Minibinder mutations against serine protease inhibitor Kazal-type 1

The target is serine protease inhibitor Kazal-type 1.

Target sequence: MSSYLQGCRGYTVVLNSQFPETSEYRTPNCNQYKLPGCPRDLSPVCGSDMATYPNECTLCMKIREDGHDIKIIRSGPC

Starting binder: SKKALAKALIMLIVAKKDEDIKEARDILKDMKKNGFDIDDVDELAKALKDGDEDEKIKAIIKILKIIIKQVDDEDLKKNAKNLLKIFKSWLN

Predicted starting complex, target first:
Amino acid sequence: MSSYLQGCRGYTVVLNSQFPETSEYRTPNCNQYKLPGCPRDLSPVCGSDMATYPNECTLCMKIREDGHDIKIIRSGPC
Amino acid sequence: SKKALAKALIMLIVAKKDEDIKEARDILKDMKKNGFDIDDVDELAKALKDGDEDEKIKAIIKILKIIIKQVDDEDLKKNAKNLLKIFKSWLN
């Protein structure tokens, strides 16, 4: 889900400036991670399953657990 | 609405910038005003702003539990539950 303005007036404006629209639909680069160990950094992505992941590595963990591909539909939270 | 406020808070707590964290107190207050049962707004806001890494994660977990219990939107609950599982694993 995109972070469009929906009744969250000033809060949404601040959050939108933090997460520019730099990517659309893309495949996460899961090969770079040695799963199941993920770092604890916050660089959120929105998955094609419409879930927010704290970072790409945690999305890759979900792909591994579920056995389904999940794409990144944007940088930032859904 | 309760859904919009909970969404905004989730977006804010997963953001890395300190600028966004100062807004968390205001969102938590608005949530309480809009019917969320939140006992410790000031403690949660302080933990998010001034806490160490573990204290911030613990505050995020508490917020996610509040959202899961008190929001009727099933998609938002699923999103919050997914985040809750991940953040809990970070404390261990």

All structures and binding outcomes here are computed predictions, with no experimental measurements behind them.

Trial 1. The thing to know about isoleucine in place of both Ala15 and Phe87 is that it weakens the predicted interaction. The binder's loop residue Ala15 only grazes target Gln18 and Phe19, while Phe87, on helix 5, rests against target Leu42 and Pro54. The variant has no reliable docked position. Losing the ring or crowding the loop could each be responsible.

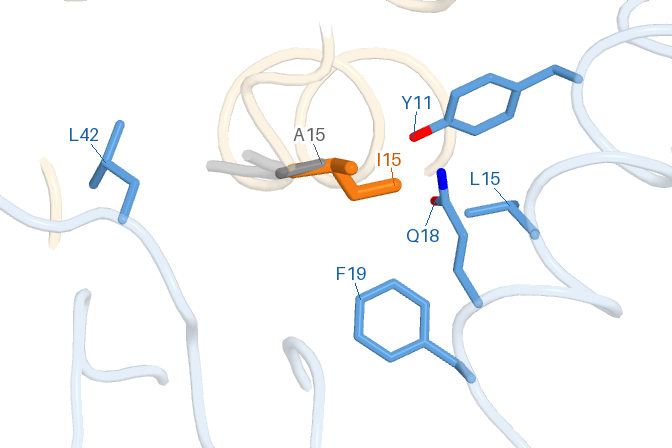
Isoleucine in place of Ala15 near target Gln18, Phe19 and Leu42, with the old side chain gray, the new one orange and target residues blue. Each close-up shows one of several predicted models, with close polar atoms joined by dashes; some don't hold up in repeat predictions, and the text doesn't count them.

Trial 2. What serine in place of Ala15 and arginine in place of Lys85 do, basically, is boost predicted binding. Lys85, on helix 5, hardly reaches target Glu65, whereas arginine forms a salt bridge with it, plausibly outweighing the like charge of target Lys62 nearby. Ser15 stays marginal. Helix 1 also picks up target Tyr4, Tyr11 and Val13 while releasing Pro77, so the bridge may not be the whole explanation. This variant becomes the parent sequence.

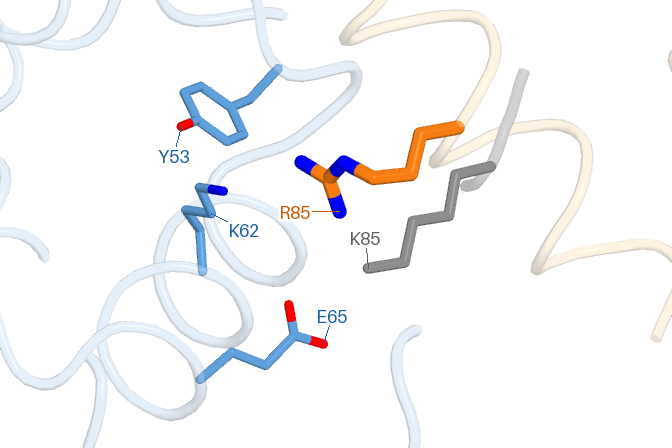
Arginine in place of Lys85, with target Tyr53, Lys62 and Glu65.

Trial 3. The variant with glutamine in place of Lys17 and tyrosine in place of both Asn79 and Ile86 is expected to bind far less tightly than the parent sequence. Loop residue Lys17 lies against target Gln18. On helix 5, Asn79 hydrogen-bonds to target Thr52, including its backbone, and Ile86 fits against target Tyr53, Pro54 and Thr58. No convincing complex emerges, perhaps because two large rings cannot fit where compact side chains sit.

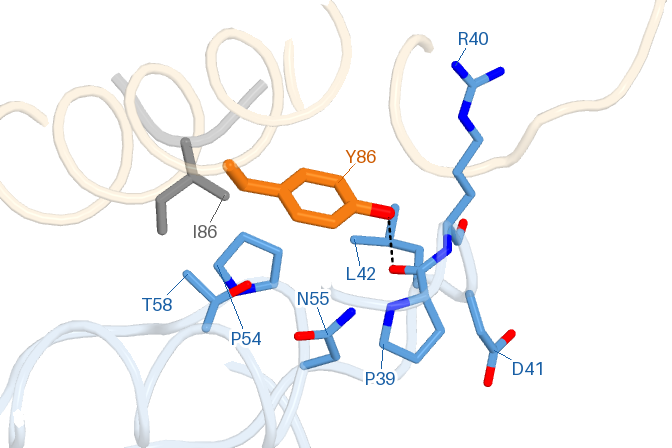
Tyrosine in place of Ile86, with target Leu42, Pro54, Asn55 and Thr58.

Trial 4. Incorporating leucine in place of Asp30 and glycine in place of Asn82 sharply reduces predicted affinity. Asp30, on helix 2, hydrogen-bonds to target Tyr11. Asn82, on helix 5, contacts target Ala51 and Tyr53 and hydrogen-bonds to the Thr52 backbone. Neither replacement keeps a stable contact, and the binder shifts, losing helix 1's recent gains although its Lys16 reaches target Leu42. Glycine offers no side chain to this strand and may also loosen the helix.

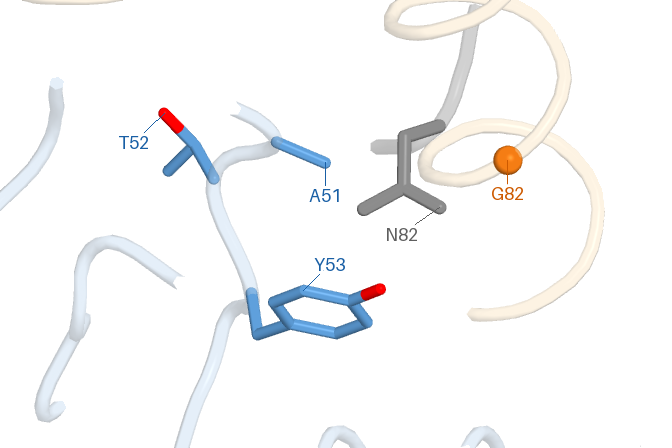
Glycine in place of Asn82, with target Ala51, Thr52 and Tyr53.

Trial 5. Against the parent sequence, the variant with threonine in place of Ser1, valine in place of Leu12 and tryptophan in place of Asn79 loses heavily on predicted affinity. Ser1, at the N-terminus, and Leu12, on helix 1, only brush the target. The model cannot settle on a binding mode, and my main suspect is position 79, where a bulky indole is unlikely to reproduce asparagine's hydrogen bonds to target Thr52.

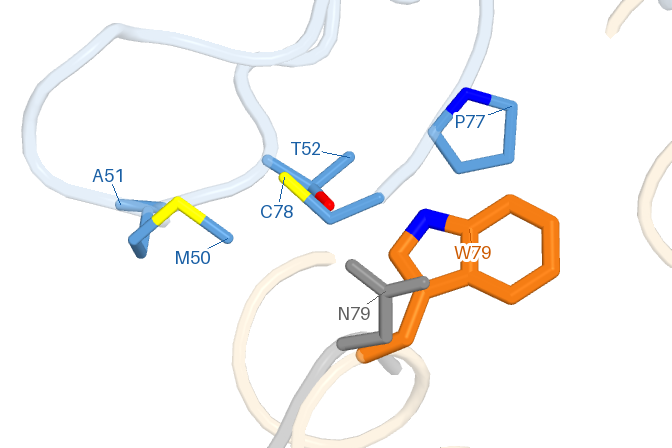
Tryptophan in place of Asn79, with target Ala51, Thr52, Pro77 and Cys78.

Trial 6. The thing to know about lysine in place of Val14, alanine in place of Lys17 and phenylalanine in place of Leu83 is that together they greatly weaken the modelled interaction. Val14, on helix 1, sits against target Pro44 and Pro77, Lys17 against target Gln18, and Leu83, on helix 5, against target Thr52 and Pro54. The variant finds no dependable placement. A charge between prolines is probably costly, and the phenyl ring may be too large.

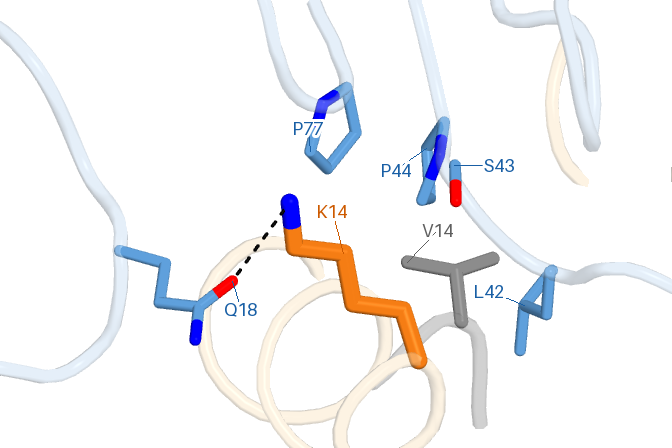
Lysine in place of Val14, with target Leu42, Pro44 and Pro77.

Trial 7. What lysine in place of Ser15, leucine in place of Glu23 and asparagine in place of Ile57 do is cut predicted binding drastically. Ser15 lies at the edge of target Gln18 and Leu42. Glu23, on helix 2, contacts target Tyr11 and hydrogen-bonds to Thr12 and Val13, and Ile57, on helix 4, leans on target Arg40. Leucine's side chain cannot make those hydrogen bonds, but with no credible complex to inspect, the blame stays unassigned.

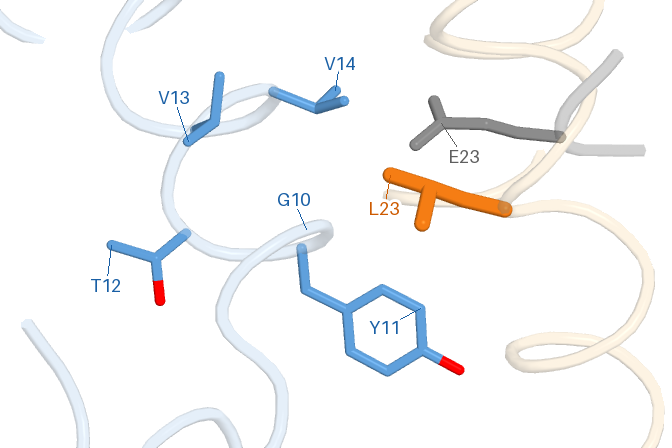
Leucine in place of Glu23, with target Tyr11, Thr12 and Val13.

Trial 8. The variant with leucine in place of Ile27, isoleucine in place of Asn79 and tyrosine in place of Trp90 is predicted to bind much more weakly than the parent sequence. Ile27, on helix 2, touches target Tyr11. Trp90, on helix 5, covers target Arg40, Leu42, Pro54 and Thr58, and its backbone hydrogen-bonds to Arg40. Docking becomes unreliable, possibly because tyrosine covers less of that patch while isoleucine removes the polar group facing target Thr52.

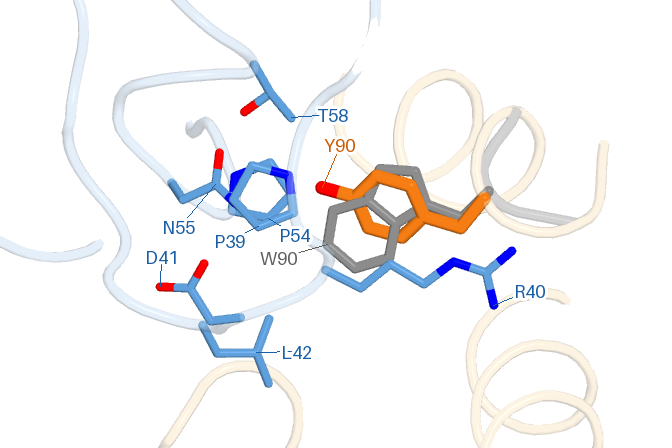
Tyrosine in place of Trp90, overlaid on the parent's pose, with target Arg40, Leu42, Pro54 and Thr58.

Trial 9. Incorporating alanine in place of Ser15, asparagine in place of Lys78 and lysine in place of Arg85 reduces predicted affinity. Two of these mutations undo trial 2: the salt bridge to target Glu65 disappears, and the binder's Met11 swings from target Val13 back to Pro77. Asn78, on helix 5, also drops lysine's hydrogen bond to the backbone of target Asp49. The result supports the trial 2 pair but says little about Asn78 alone.

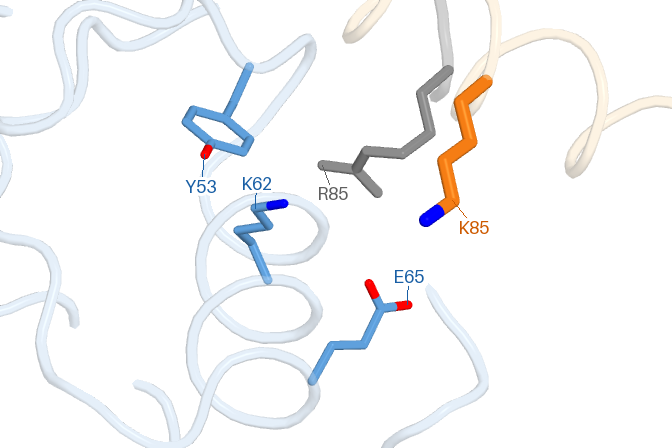
Lysine in place of Arg85, with target Tyr53, Lys62 and Glu65.

Trial 10. Against the parent sequence, the variant with arginine in place of Ile13 and serine in place of Trp90 loses badly on computed affinity. Ile13, on helix 1, makes only glancing contact with target Leu42. No trustworthy complex forms. Serine is probably far too small to cover the target's Leu42 and Pro54 as tryptophan does, though arginine might also disturb the binder's own packing.

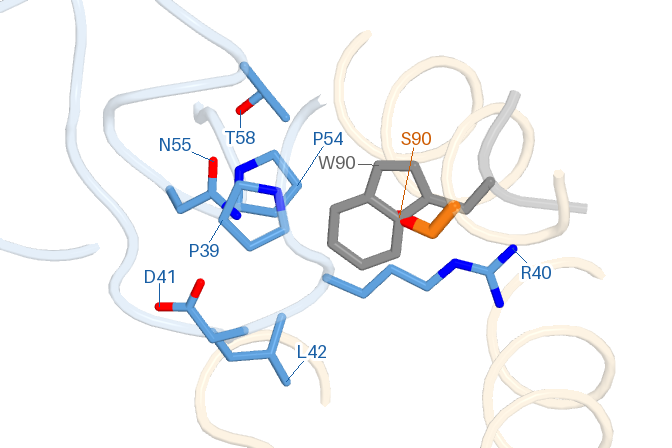
Serine in place of Trp90, overlaid on the parent's pose, with target Arg40, Leu42 and Pro54.

Trial 11. The thing to know about threonine in place of Ser1 and alanine in place of Ile57 is that they weaken the predicted interaction. Ser1 skims target Gly7, and Thr1 holds no lasting contact. Alanine gives up isoleucine's packing on target Arg40, and the binder's Met11 comes off target Val13. The shorter side chain at 57 is the likelier cause, since arginine's long stem offers a surface to pack against.

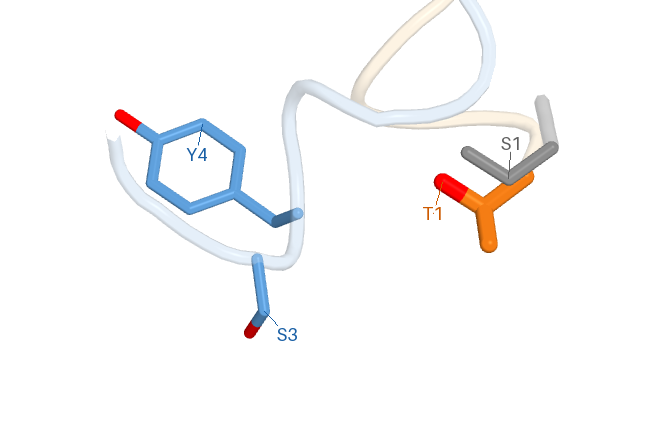
Threonine in place of Ser1, with target Ser3 and Tyr4.

Trial 12. What methionine in place of Val14, lysine in place of Glu23 and phenylalanine in place of Asn82 do, basically, is boost predicted binding. The binder shifts, and Met14 trades target Pro44 and Pro77 for Leu42, Thr52 and Pro54. Phe82 gives up a hydrogen bond but lies against target Tyr53, Met61 and Lys62. The binder's Ile86 also reaches Met61, and its Lys16 hydrogen-bonds to the Leu42 backbone. Lys23 keeps none of glutamate's contacts, so those are dispensable here, with broader hydrophobic packing apparently compensating. All three mutations join the parent sequence.

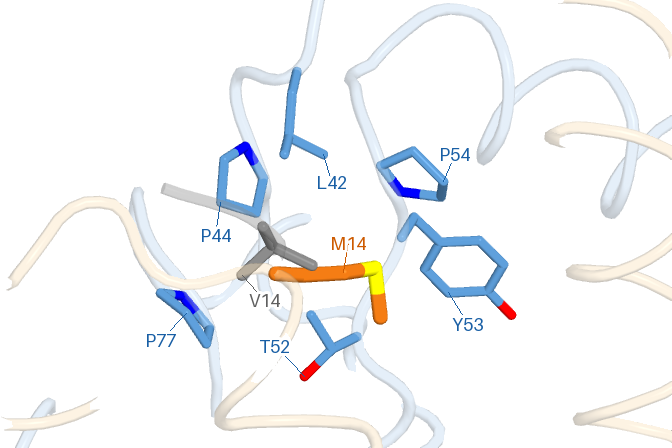
Methionine in place of Val14, with target Leu42, Pro44, Thr52, Pro54 and Pro77.

Trial 13. The variant with valine in place of Ile57, lysine in place of Arg85 and arginine in place of Ile86 is expected to bind far less tightly than the parent sequence. Ile57 now scarcely meets target Arg40, but Arg85 bridges to target Glu65 and Ile86 nestles against target Thr58 and Met61. The variant has no well-defined binding mode. It may suffer both from weakening that bridge and from pushing a charge onto a largely nonpolar surface.

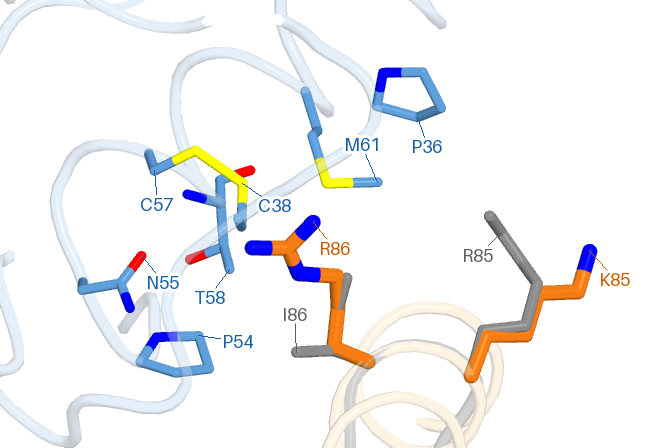
Arginine in place of Ile86 and lysine in place of Arg85, overlaid on the parent's pose, with target Pro54, Thr58 and Met61.

Trial 14. Incorporating glycine in place of Ala4 and leucine in place of Trp90 greatly reduces predicted affinity. Ala4, on helix 1, has no persistent target contact, whereas Trp90 spans target Pro39 through Leu42, plus Pro54. The model again fails to place the binder convincingly. Glycine could destabilize its helix, but after tyrosine, serine and now leucine, the simplest reading is that this patch needs the broad indole ring.

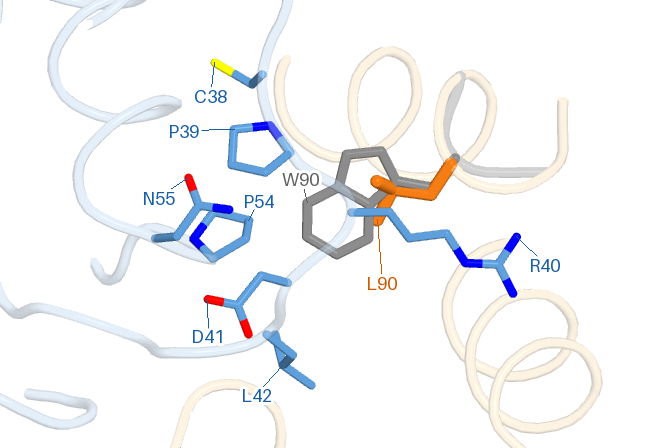
Leucine in place of Trp90, overlaid on the parent's pose, with target Pro39, Arg40, Asp41, Leu42 and Pro54.

Trial 15. Against the parent sequence, the variant with tyrosine in place of Met11, methionine in place of Ile27 and lysine in place of Glu53 wins on predicted affinity. On helix 1, Met11 touches target Cys78, while tyrosine covers both Pro77 and Cys78, and aromatic rings generally pack well on proline. Position 27 stays out of the interface. The binder shifts, and helix 4 loses the salt bridges from Glu53 and Asp54 to target Arg40. New packing on target Pro44, Ala51 and Pro77 may offset that. All three mutations carry forward.

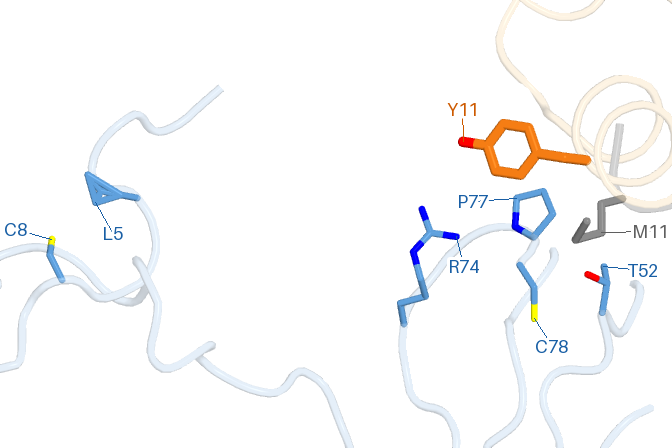
Tyrosine in place of Met11, with target Thr52, Arg74, Pro77 and Cys78.

Trial 16. The thing to know about valine in place of both Ser15 and Leu83 is that it weakens the modelled interaction. Val15 sits more firmly on target Pro77 than serine does, and Val83 still reaches target Pro54. However, the binder's Lys16 loses target Pro44 and its Phe87 loses Pro54. The branched valines, which also suit helices less well than leucine, may be nudging their neighbors out of position.

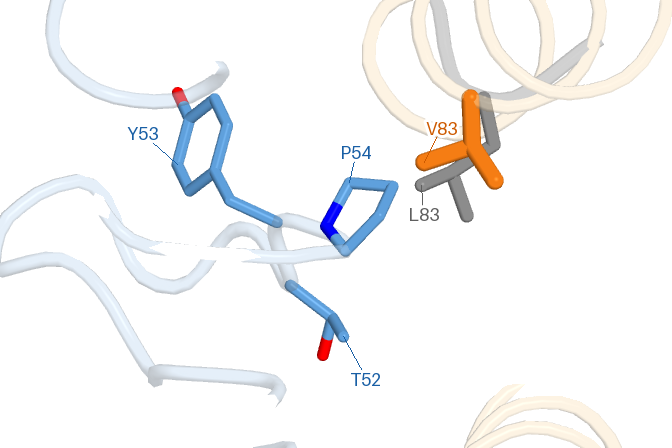
Valine in place of Leu83, with target Thr52, Tyr53 and Pro54.

Trial 17. What methionine in place of Ala4 and asparagine in place of Lys78 do is boost predicted binding. Position 4 has no stable target contact before or after, and Asn78 loses lysine's faint contact with target Lys62. Removing a positive charge near another might help, but the contacts do not really explain the gain. Both mutations are kept.

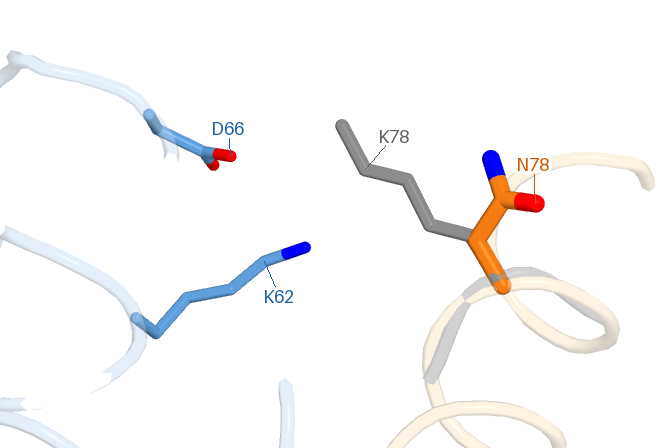
Asparagine in place of Lys78, with target Lys62 and Asp66.

The trial 17 variant is the best overall, with a confidently modelled interface and far better predicted binding than the starting design.

Final binder: SKKMLAKALIYLIMSKKDEDIKKARDMLKDMKKNGFDIDDVDELAKALKDGDKDEKIKAIIKILKIIIKQVDDEDLKNNAKFLLRIFKSWLN

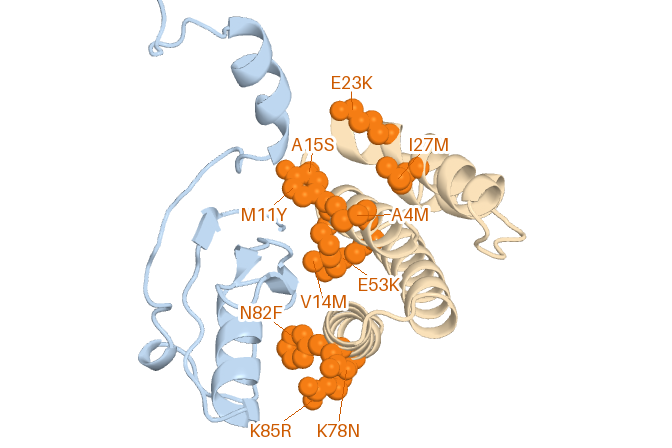
The final complex, with the target pale blue, the binder pale orange and side chains that differ from the start shown as orange spheres.

The predictions favor a binder that covers the target's Leu42 and Pro54 and the adjoining Thr58 and Met61 with hydrophobic side chains. Helix 5 supplies most of them: Leu83 and Phe87 on Pro54, Ile86 on Pro54, Thr58 and Met61, and Trp90 across Arg40, Asp41, Leu42 and Pro54, with aromatic Phe82 against Tyr53, Thr58 and Lys62. From helix 1, they favor a long nonpolar side chain at 14 and an aromatic one at 11, facing target Pro77 and Cys78.

The favored polar contacts are binder Asn79 to the target's Thr52 backbone, Lys16 to its Leu42 backbone, Arg85 to its Glu65, and the backbone of Ser89 and Trp90 to its Arg40. Helix 2's contacts around target Tyr11 and helix 4's salt bridges to Arg40 appear expendable.

The predictions disfavor a smaller residue at 90, a bulky or nonpolar one at 79, glycine at 82, a positive charge at 14 or 86, tyrosine at 86, and replacing Leu83 or Phe87. Every trial combines mutations, so each of these preferences is an inference rather than an isolated effect.